An antibody Fv against CutA, substitution by substitution

The starting design was an antibody Fv modelled against the periplasmic divalent cation tolerance protein CutA from Candidatus Omnitrophota. All structures and effects on binding described here were computed, not measured.

Target sequence: MKYCMVFMTAPQGPEARSLADMLLKKRLCACVNIVKGMASFFWWQGRIDAARESLLIAKTEQRLLKKIVREVRRVHSYSVCEIIAMPIVAGSAPYLEWISASLRKGRTA

Starting design: VH: QVQLKESGPDLVQPSQTLSLTCTVSGFSLTSYHVHWVRQPPGKGLEWVGTLGNAGATYYNSALKSRLSISRDTSKNQVFLKLSSLETEDTAMYYCTRPSSLHRYARAFEYWGQGTSVTVSS VL: DIQMTQTTSSLSASLGDRVTFSCRASQDISNYVNWYQQKPDGTVKLLIFYAKKLQSGVPSRFSGSGSGTDYSLTIANLEQEDFATYFCQQAYNLHLTFGSGTKLEIK

Computed backbone of the complex, before any changes:
């Protein structure tokens, strides 16, 4: 099984929790970490600008990435969503197995 | 450049269905979210609902049971339907688009002129 | 839902004056507040976004301030075109809400 971490951003506030809840209820992710108060720096109208955002880190199987992108784009307040993934090259076997078990419908960890 | 224009009937009766059209130009409906906002006479602005650029809809919970928002991307049109009209639905109706594709997506830079709707017997 | 309270329904001022509009959120909204001008004909214009950022094309006599729950819009050197109604709006949660507005009238 190929596993990945999915990084997503959202405005600071309740949207990050709503995205996490949607992904978990649909069994698209086993776990979502939310880091509040992230300082984002970015180009805006020819200048470097700043805003506060939340970072979401989801753990899942790579096979679900296309569906995750589609479902997040449907509900995200941004028209262009930051959704990027990195492969999990190694991890503790029990944890990786727990990810797969959590993605199966009707199963509890 | 970027323009939004609302159109539809100015007088409708209670219990009927309101049908409004927002015609856009200068951008694609598949690129930006479009919002509907209304203002009852002498009152503040009220968000009605959102059509996301990916086609999903979000509705104000107070209106959700009577509200439908849809689009025709080839005609650059967004539609609002509000059923079972009440006199309290009398308002100026606007469509809006945000400033940005990403951050600041809930700051509405572009507004239509608005269309006045009266719900009266 | 987040309530946005503008307790003053109208203000009177003269040309050249400095005026400040107040808006209070029912919770901390982390500078996710926007300000709009509505002319008597119903046209609406974005003035300030993210609490303090001036929208392109808006005169520099407009400014935003505040943090947490309390936010303000200030107009310096009032001009004739500035007599309008001003609304705040929270952009913190998905259920967007606006203040009731403050009308600026000629004294």
């Amino acid at each position: 099984m190929k596993y990945c971490m999915v990084f997503m951003t959202a405005p600071q506030g309740p949207e990050a929790r709503s995205l996490a809840d949607m992904l978990l209820k649909k069994r698209l992710c086993a776990c979502v970490n939310i880091v509040k108060g992230m300082a984002s720096f970015f180009w805006w109208q020819g200048r470097i600008d700043a805003a506060r955002e939340s970072l979401l880190i989801a753990k899942t199987e790579q096979r679900l990435l296309k569906k995750i992108v589609r479902e997040v784009r449907r509900v995200h307040s941004y028209s262009v969503c930051e959704i990027i993934a990195m492969p999990i090259v190694a991890g503790s076997a029990p944890y990786l197995e727990w990810i797969s078990a959590s993605l199966r419908k009707g199963r509890t960890a | 450049q970027v323009q939004l224009k609302e159109s539809g009937p100015d007088l409708v009766q209670p219990s009927q269905t309101l049908s409004l059209t927002c015609t856009v130009s200068g951008f694609s409906l598949t690129s930006y979210h479009v919002h509907w906002v209304r203002q009852p006479p002498g009152k503040g602005l009220e968000w009605v609902g959102t059509l996301g650029n990916a086609g999903a809809t979000y509705y104000n919970s107070a209106l959700k049971s009577r509200l439908s928002i849809s689009r025709d991307t080839s005609k650059n049109q967004v539609f609002l339907k509000l059923s079972s009209l009440e006199t309290e639905d009398t308002a100026m109706y606007y469509c809006t688009r945000p400033s940005s594709l990403h951050r600041y997506a809930r700051a509405f830079e572009y507004w239509g002129q608005g269309t006045s709707v009266t719900v009266s017997s | 839902d987040i309530q946005m309270t503008q307790t003053t329904s109208s203000l009177s001022a003269s040309l050249g004056d400095r005026v400040t509009f107040s808006c209070r959120a029912s919770q901390d909204i982390s500078n996710y507040v926007n300000w709009y001008q509505q002319k008597p004909d119903g046209t609406v214009k974005l003035l300030i976004f993210y609490a303090k950022k001036l929208q392109s094309g808006v005169p520099s006599r407009f400014s935003g301030s505040g943090s947490g729950t309390d936010y303000s819009l200030t107009i310096a050197n009032l001009e004739q075109e500035d007599f309008a109604t001003y609304f705040c709006q929270q952009a913190y949660n998905l259920h967007l809400t606006f203040g009731s507005g403050t009308k600026l009238e000629i004294k």

Numbering is sequential along each chain, and residues without a VH or VL label belong to the target. The third VH loop spanned much of the site: VH L101 hydrogen-bonded backbone to backbone with S79 and V80, VH Y104 lay against F42 and W44, and VH R103 and VH R106 formed salt bridges with E53 and E15, respectively. VH H33 hydrogen-bonded to the backbone of H76 and S77, while the second VH loop met the helix bearing R73 and R74. VL covered P11 to P14 and the strand around D49.

The first step was VH Y104W. Carrying it, the binder was predicted to bind like the starting design, which remained the current lead. Tryptophan kept the contacts with F42 and W44 and the hydrogen bond to D49. It also reached A51, but VL F49 lost touch with W44, so the larger ring apparently brought no net benefit.

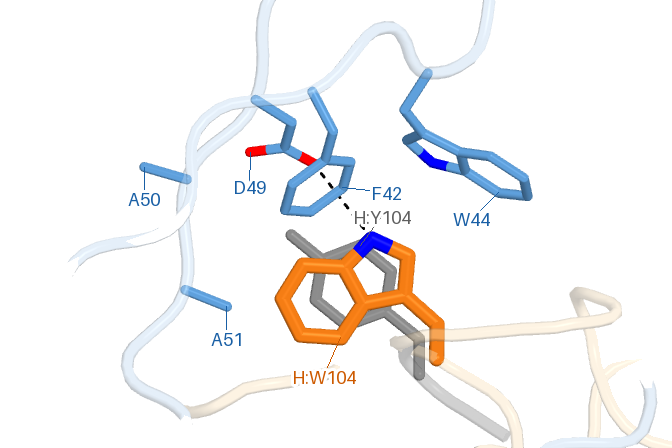
VH Y104W, with the old side chain in gray, the new one in orange, and target residues including F42, W44 and D49 in blue. Throughout, dashed lines are the polar contacts of just the one model drawn; only those that persist from model to model count as bonds in the text.

For VL Y92Q, in the third VL loop, the computed call was no difference. Glutamine covered Q12, G13 and P14 as tyrosine had, and added a hydrogen bond to the Q12 backbone. Among the shifts elsewhere, VH Y58 lost its bond to V75. Tyrosine was retained.

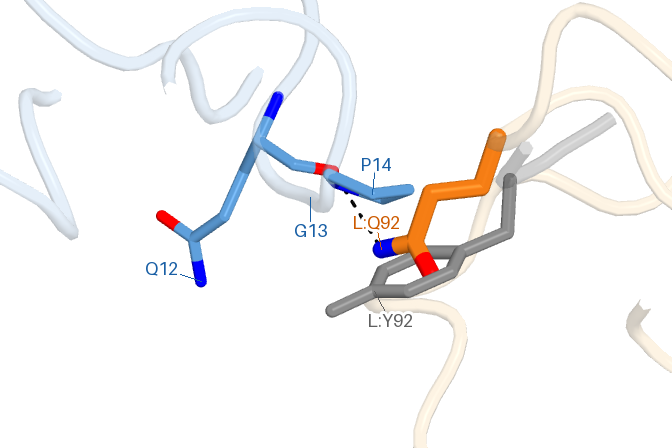
VL Y92Q beside Q12, G13 and P14.

Swapped into the current lead, VL S30D and VL Y92I did not alter predicted binding. The aspartate, in the first VL loop, formed a salt bridge with R52 where serine had only grazed Q12, while isoleucine gave up the contact with P14. The effects may have cancelled or both been small, and neither substitution was kept.

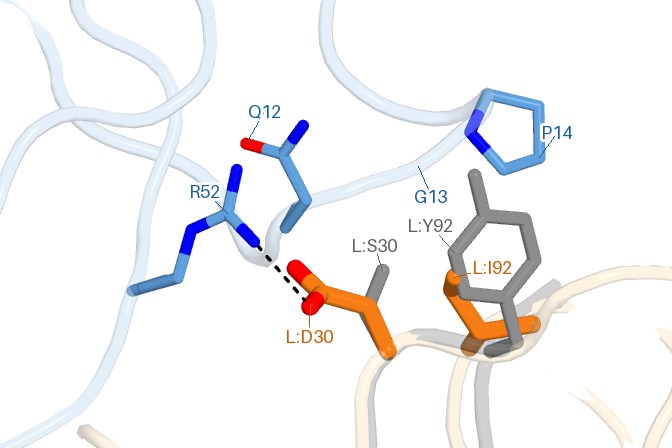
VL S30D and VL Y92I with Q12, G13, P14 and R52.

VH A54V, compared with the current lead, was predicted to enhance affinity. Alanine in the second VH loop had touched only R73, whereas valine rested against R74 as well. Arginine has a hydrocarbon stem beneath its charged tip, which probably suited the branched nonpolar side chain. This variant became the current lead.

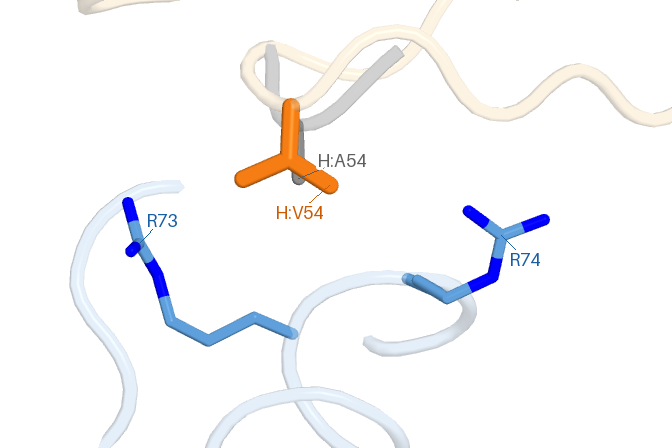
VH A54V beside R73 and R74.

Carrying VH H33N and VH R103N, the binder was predicted to bind far worse than the current lead. The histidine had engaged H76, S77 and S79, and the arginine had lain against F42 while pairing with E53 and E82. The variant could not be placed reliably on the target, so its contacts were unknown, and this step could not apportion the loss.

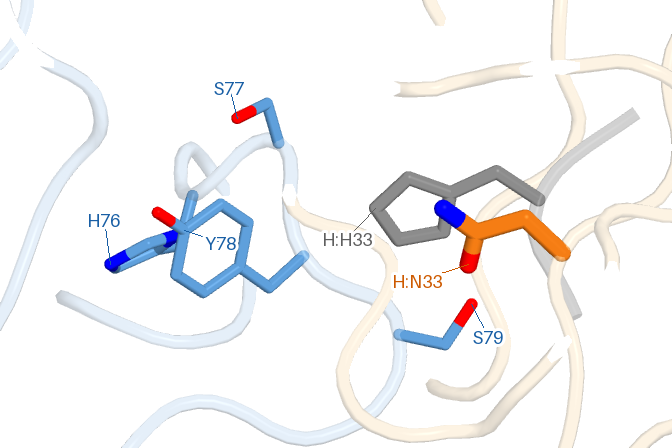
VH H33N with the target stretch from H76 to S79.

For VH A105I with VH R106P, the computed call was far worse, and no trustworthy bound structure emerged. Alanine had sat against Y78, and arginine had paired with E15. Proline removed that positive charge and may have distorted the loop, while isoleucine may have crowded Y78. The pair was dropped.

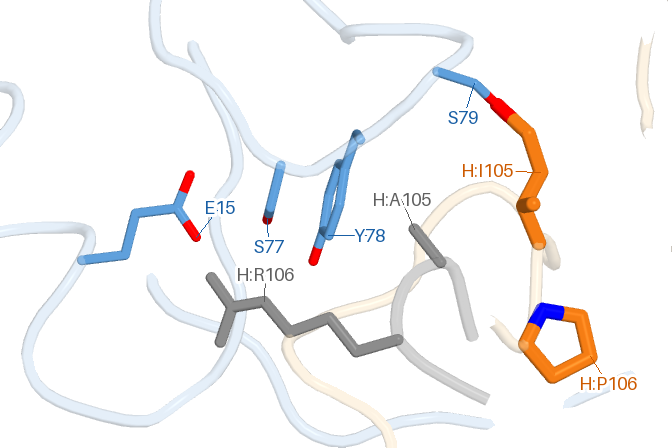
VH A105I and VH R106P with E15, S77 and Y78.

Introduced together, VH L101P and VL L94K boosted predicted binding. Proline preserved the backbone hydrogen bonds to S79 and V80 and still leaned on V80, though no longer on S79. Lysine, in the third VL loop, gave up leucine's contact with E15 and only brushed V75. These contacts did not explain the gain, although proline may have steadied its loop. Both substitutions entered the current lead.

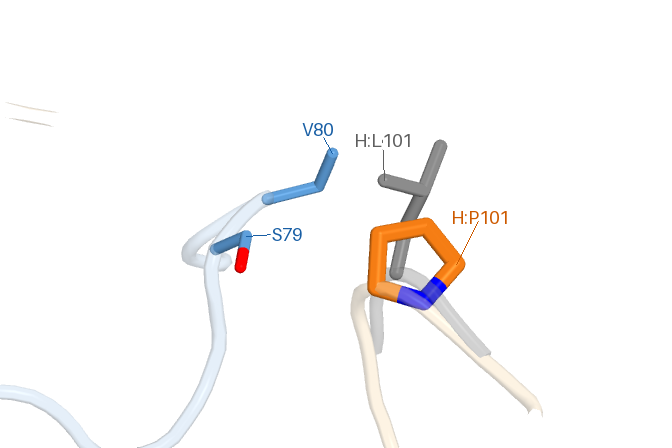
VH L101P beside S79 and V80.

VL Y50S with VL Y92A, compared with the current lead, was predicted to preserve affinity. By then VL Y50, in the second VL loop, had no persistent target contact, and serine made none either. Alanine merely skimmed G13 and P14, where VL Y92 had rested. Neither ring seemed essential, but the current lead stayed unchanged.

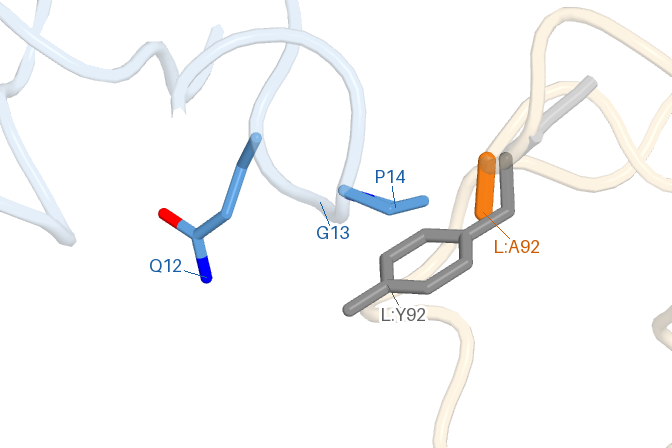
VL Y92A beside Q12, G13 and P14.

Carrying VH H33N alone, the binder was expected to bind far worse than the current lead. Asparagine at this position in the first VH loop still hydrogen-bonded to S77 and S79, but lost the bond to the H76 backbone and the ring's close fit against S77 and S79. Polarity alone apparently could not replace the shape and reach of histidine, which stayed.

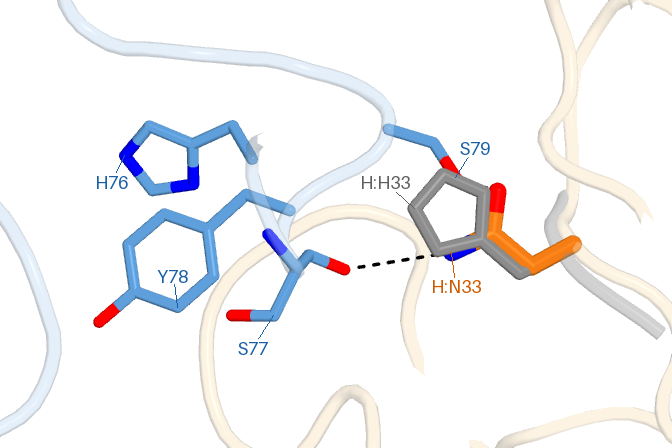
VH H33N beside H76, S77, Y78 and S79.

For VH G52F with VH H102R, the computed call was better. Glycine in the second VH loop had made no lasting contact, whereas phenylalanine lay across R74, V75 and H76. Arginine kept histidine's contact with Y78, reached V80 and hydrogen-bonded to its backbone, and formed a salt bridge with E82. Either the filled space or the new charge pair could have contributed, and both substitutions were carried forward.

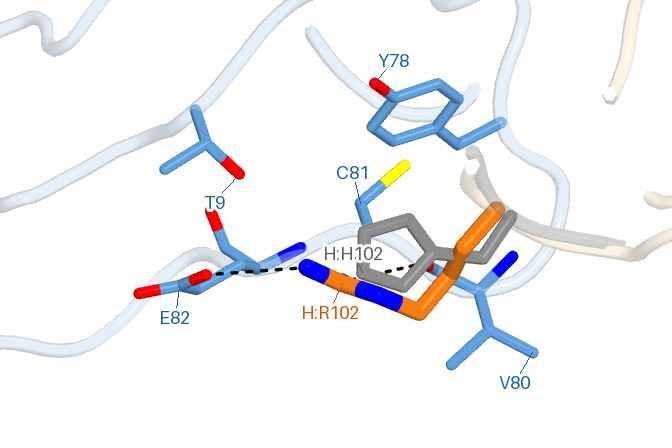
VH H102R with Y78, V80 and E82.

Swapped into the current lead, VH H33L and VH N53D severely impaired predicted binding. Leucine touched only S77, and its side chain could not hydrogen-bond to the target backbone. Aspartate traded asparagine's bond to the S79 backbone for a salt bridge with R73. The earlier single substitution made the missing histidine a likely cause, though aspartate may have contributed. Neither was kept.

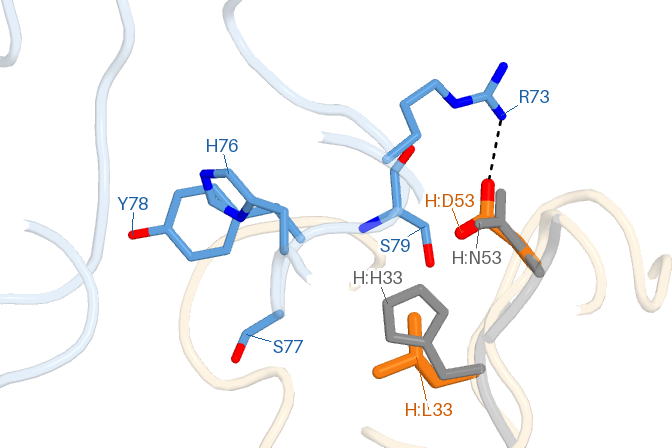
VH H33L and VH N53D with R73, H76, S77 and S79.

VH F52K with VH P101L, compared with the current lead, was predicted to reduce affinity. Lysine still lay along R74 and V75, but met H76 through a backbone hydrogen bond instead of ring contact. Leucine retained the backbone bonds to S79 and V80. Losing the aromatic surface, proline's rigidity or both may have mattered, and the pair was set aside.

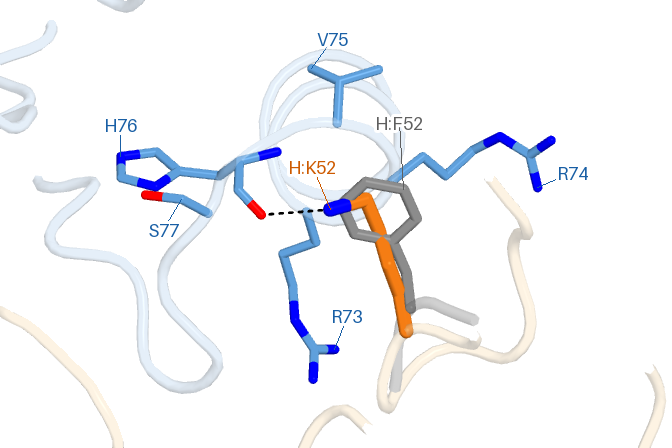
VH F52K beside R74, V75 and H76.

Carrying VH P101A and VH A105L, the binder was predicted to bind far worse than the current lead. Alanine reproduced proline's contacts, and leucine touched S77 in addition to Y78, so the contacts offered no clear explanation. A looser loop or crowding near Y78 was possible. Neither substitution was adopted.

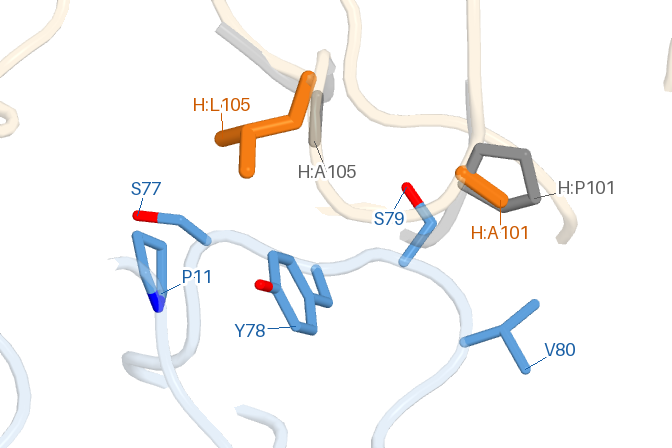
VH P101A and VH A105L with S77, Y78, S79 and V80.

For VL K53L, the computed call was worse. Lysine in the second VL loop had formed a salt bridge with D49, whereas leucine found no stable partner. VH Y104 also lost its hydrogen bond to D49, suggesting that the lysine supported a small polar network involving both chains. Lysine was retained.

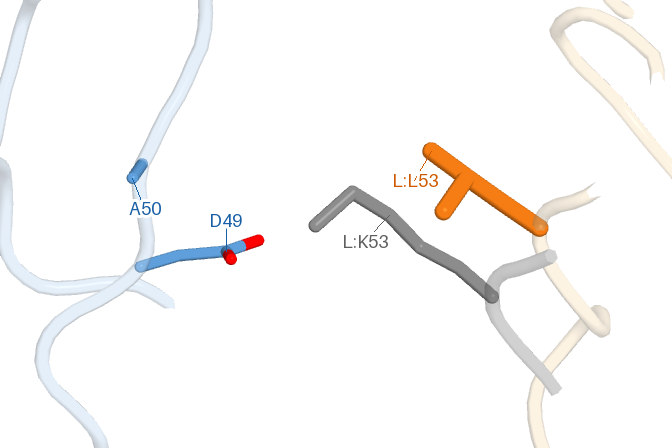
VL K53L beside D49 and A50.

Swapped into the current lead, VH Y32F did not alter modelled binding and was not carried forward. Both rings, in the first VH loop, made only glancing contact with S79, so the hydroxyl probably contributed little.

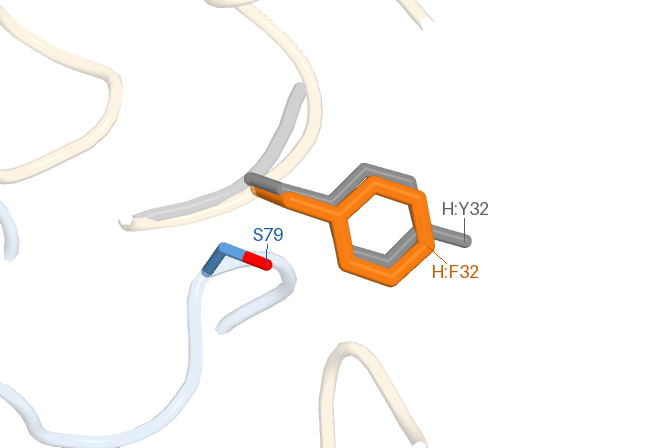
VH Y32F beside S79.

VH F52W with VH V54D, compared with the current lead, was predicted to reduce affinity sharply. Phenylalanine and valine had together covered R73 to H76, but the variant had no dependable placement from which to read new contacts. Tryptophan may have been too bulky, or aspartate a poor replacement for nonpolar contact despite the nearby arginines. Both were discarded.

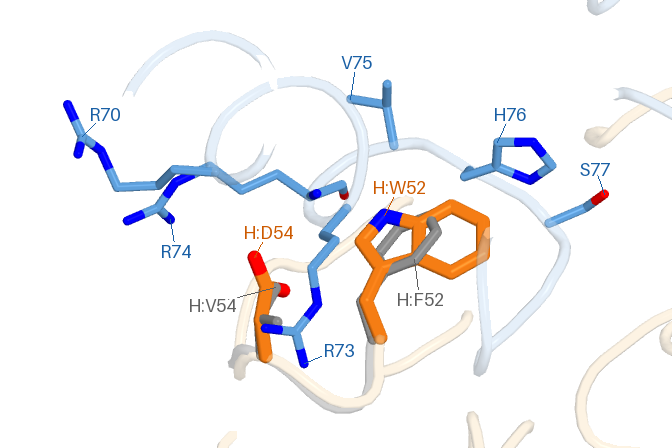
VH F52W and VH V54D with R73, R74, V75 and H76.

Carrying the reversions VH V54A and VH P101L, the binder was expected to bind worse than the current lead. Alanine lost the contact with R74, mirroring the earlier gain from valine alone. Leucine matched proline's contacts, and its share of the loss remained uncertain. Valine and proline stayed.

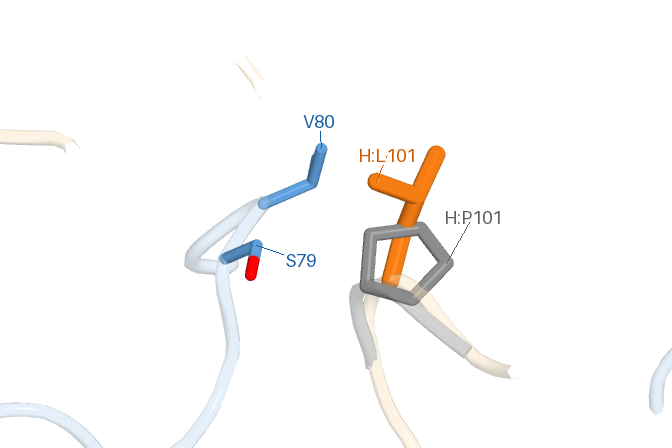
VH P101L beside S79 and V80.

The best design overall combined VH G52F, VH A54V, VH L101P, VH H102R and VL L94K. It was predicted to bind far better than the starting design, and its interface was modelled with confidence.

Final design: VH: QVQLKESGPDLVQPSQTLSLTCTVSGFSLTSYHVHWVRQPPGKGLEWVGTLFNVGATYYNSALKSRLSISRDTSKNQVFLKLSSLETEDTAMYYCTRPSSPRRYARAFEYWGQGTSVTVSS VL: DIQMTQTTSSLSASLGDRVTFSCRASQDISNYVNWYQQKPDGTVKLLIFYAKKLQSGVPSRFSGSGSGTDYSLTIANLEQEDFATYFCQQAYNKHLTFGSGTKLEIK

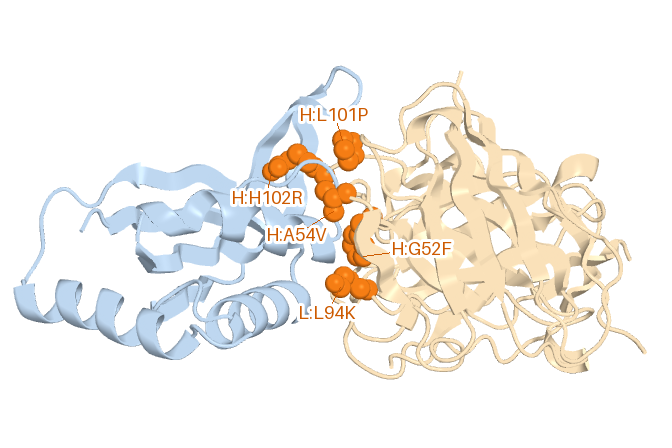
The final complex, with the target in pale blue, the binder in pale orange, and side chains that differ from the start as orange spheres.

Taken together, the predictions favored a binder that gripped the target loop from H76 to E82 and covered the adjoining helix. Histidine at VH 33, bonded to the target backbone, and valine at VH 54, against R73 and R74, were each supported by a single substitution, as was lysine at VL 53 opposite D49. Phenylalanine at VH 52, proline at VH 101, arginine at VH 102 and lysine at VL 94, which finally bonded to the V75 backbone, were favored only as members of pairs. Either tyrosine or tryptophan served at VH 104, and arginines at VH 103 and VH 106 maintained salt bridges, though neither was tested alone.

VL 92 tolerated varied side chains, and VH 32 did not need its hydroxyl. The predictions argued most directly against replacing VH H33 or removing the charge of VL K53. On the less certain evidence of paired substitutions, they also disfavored larger residues at VH 105, proline at VH 106, and tryptophan at VH 52 combined with aspartate at VH 54.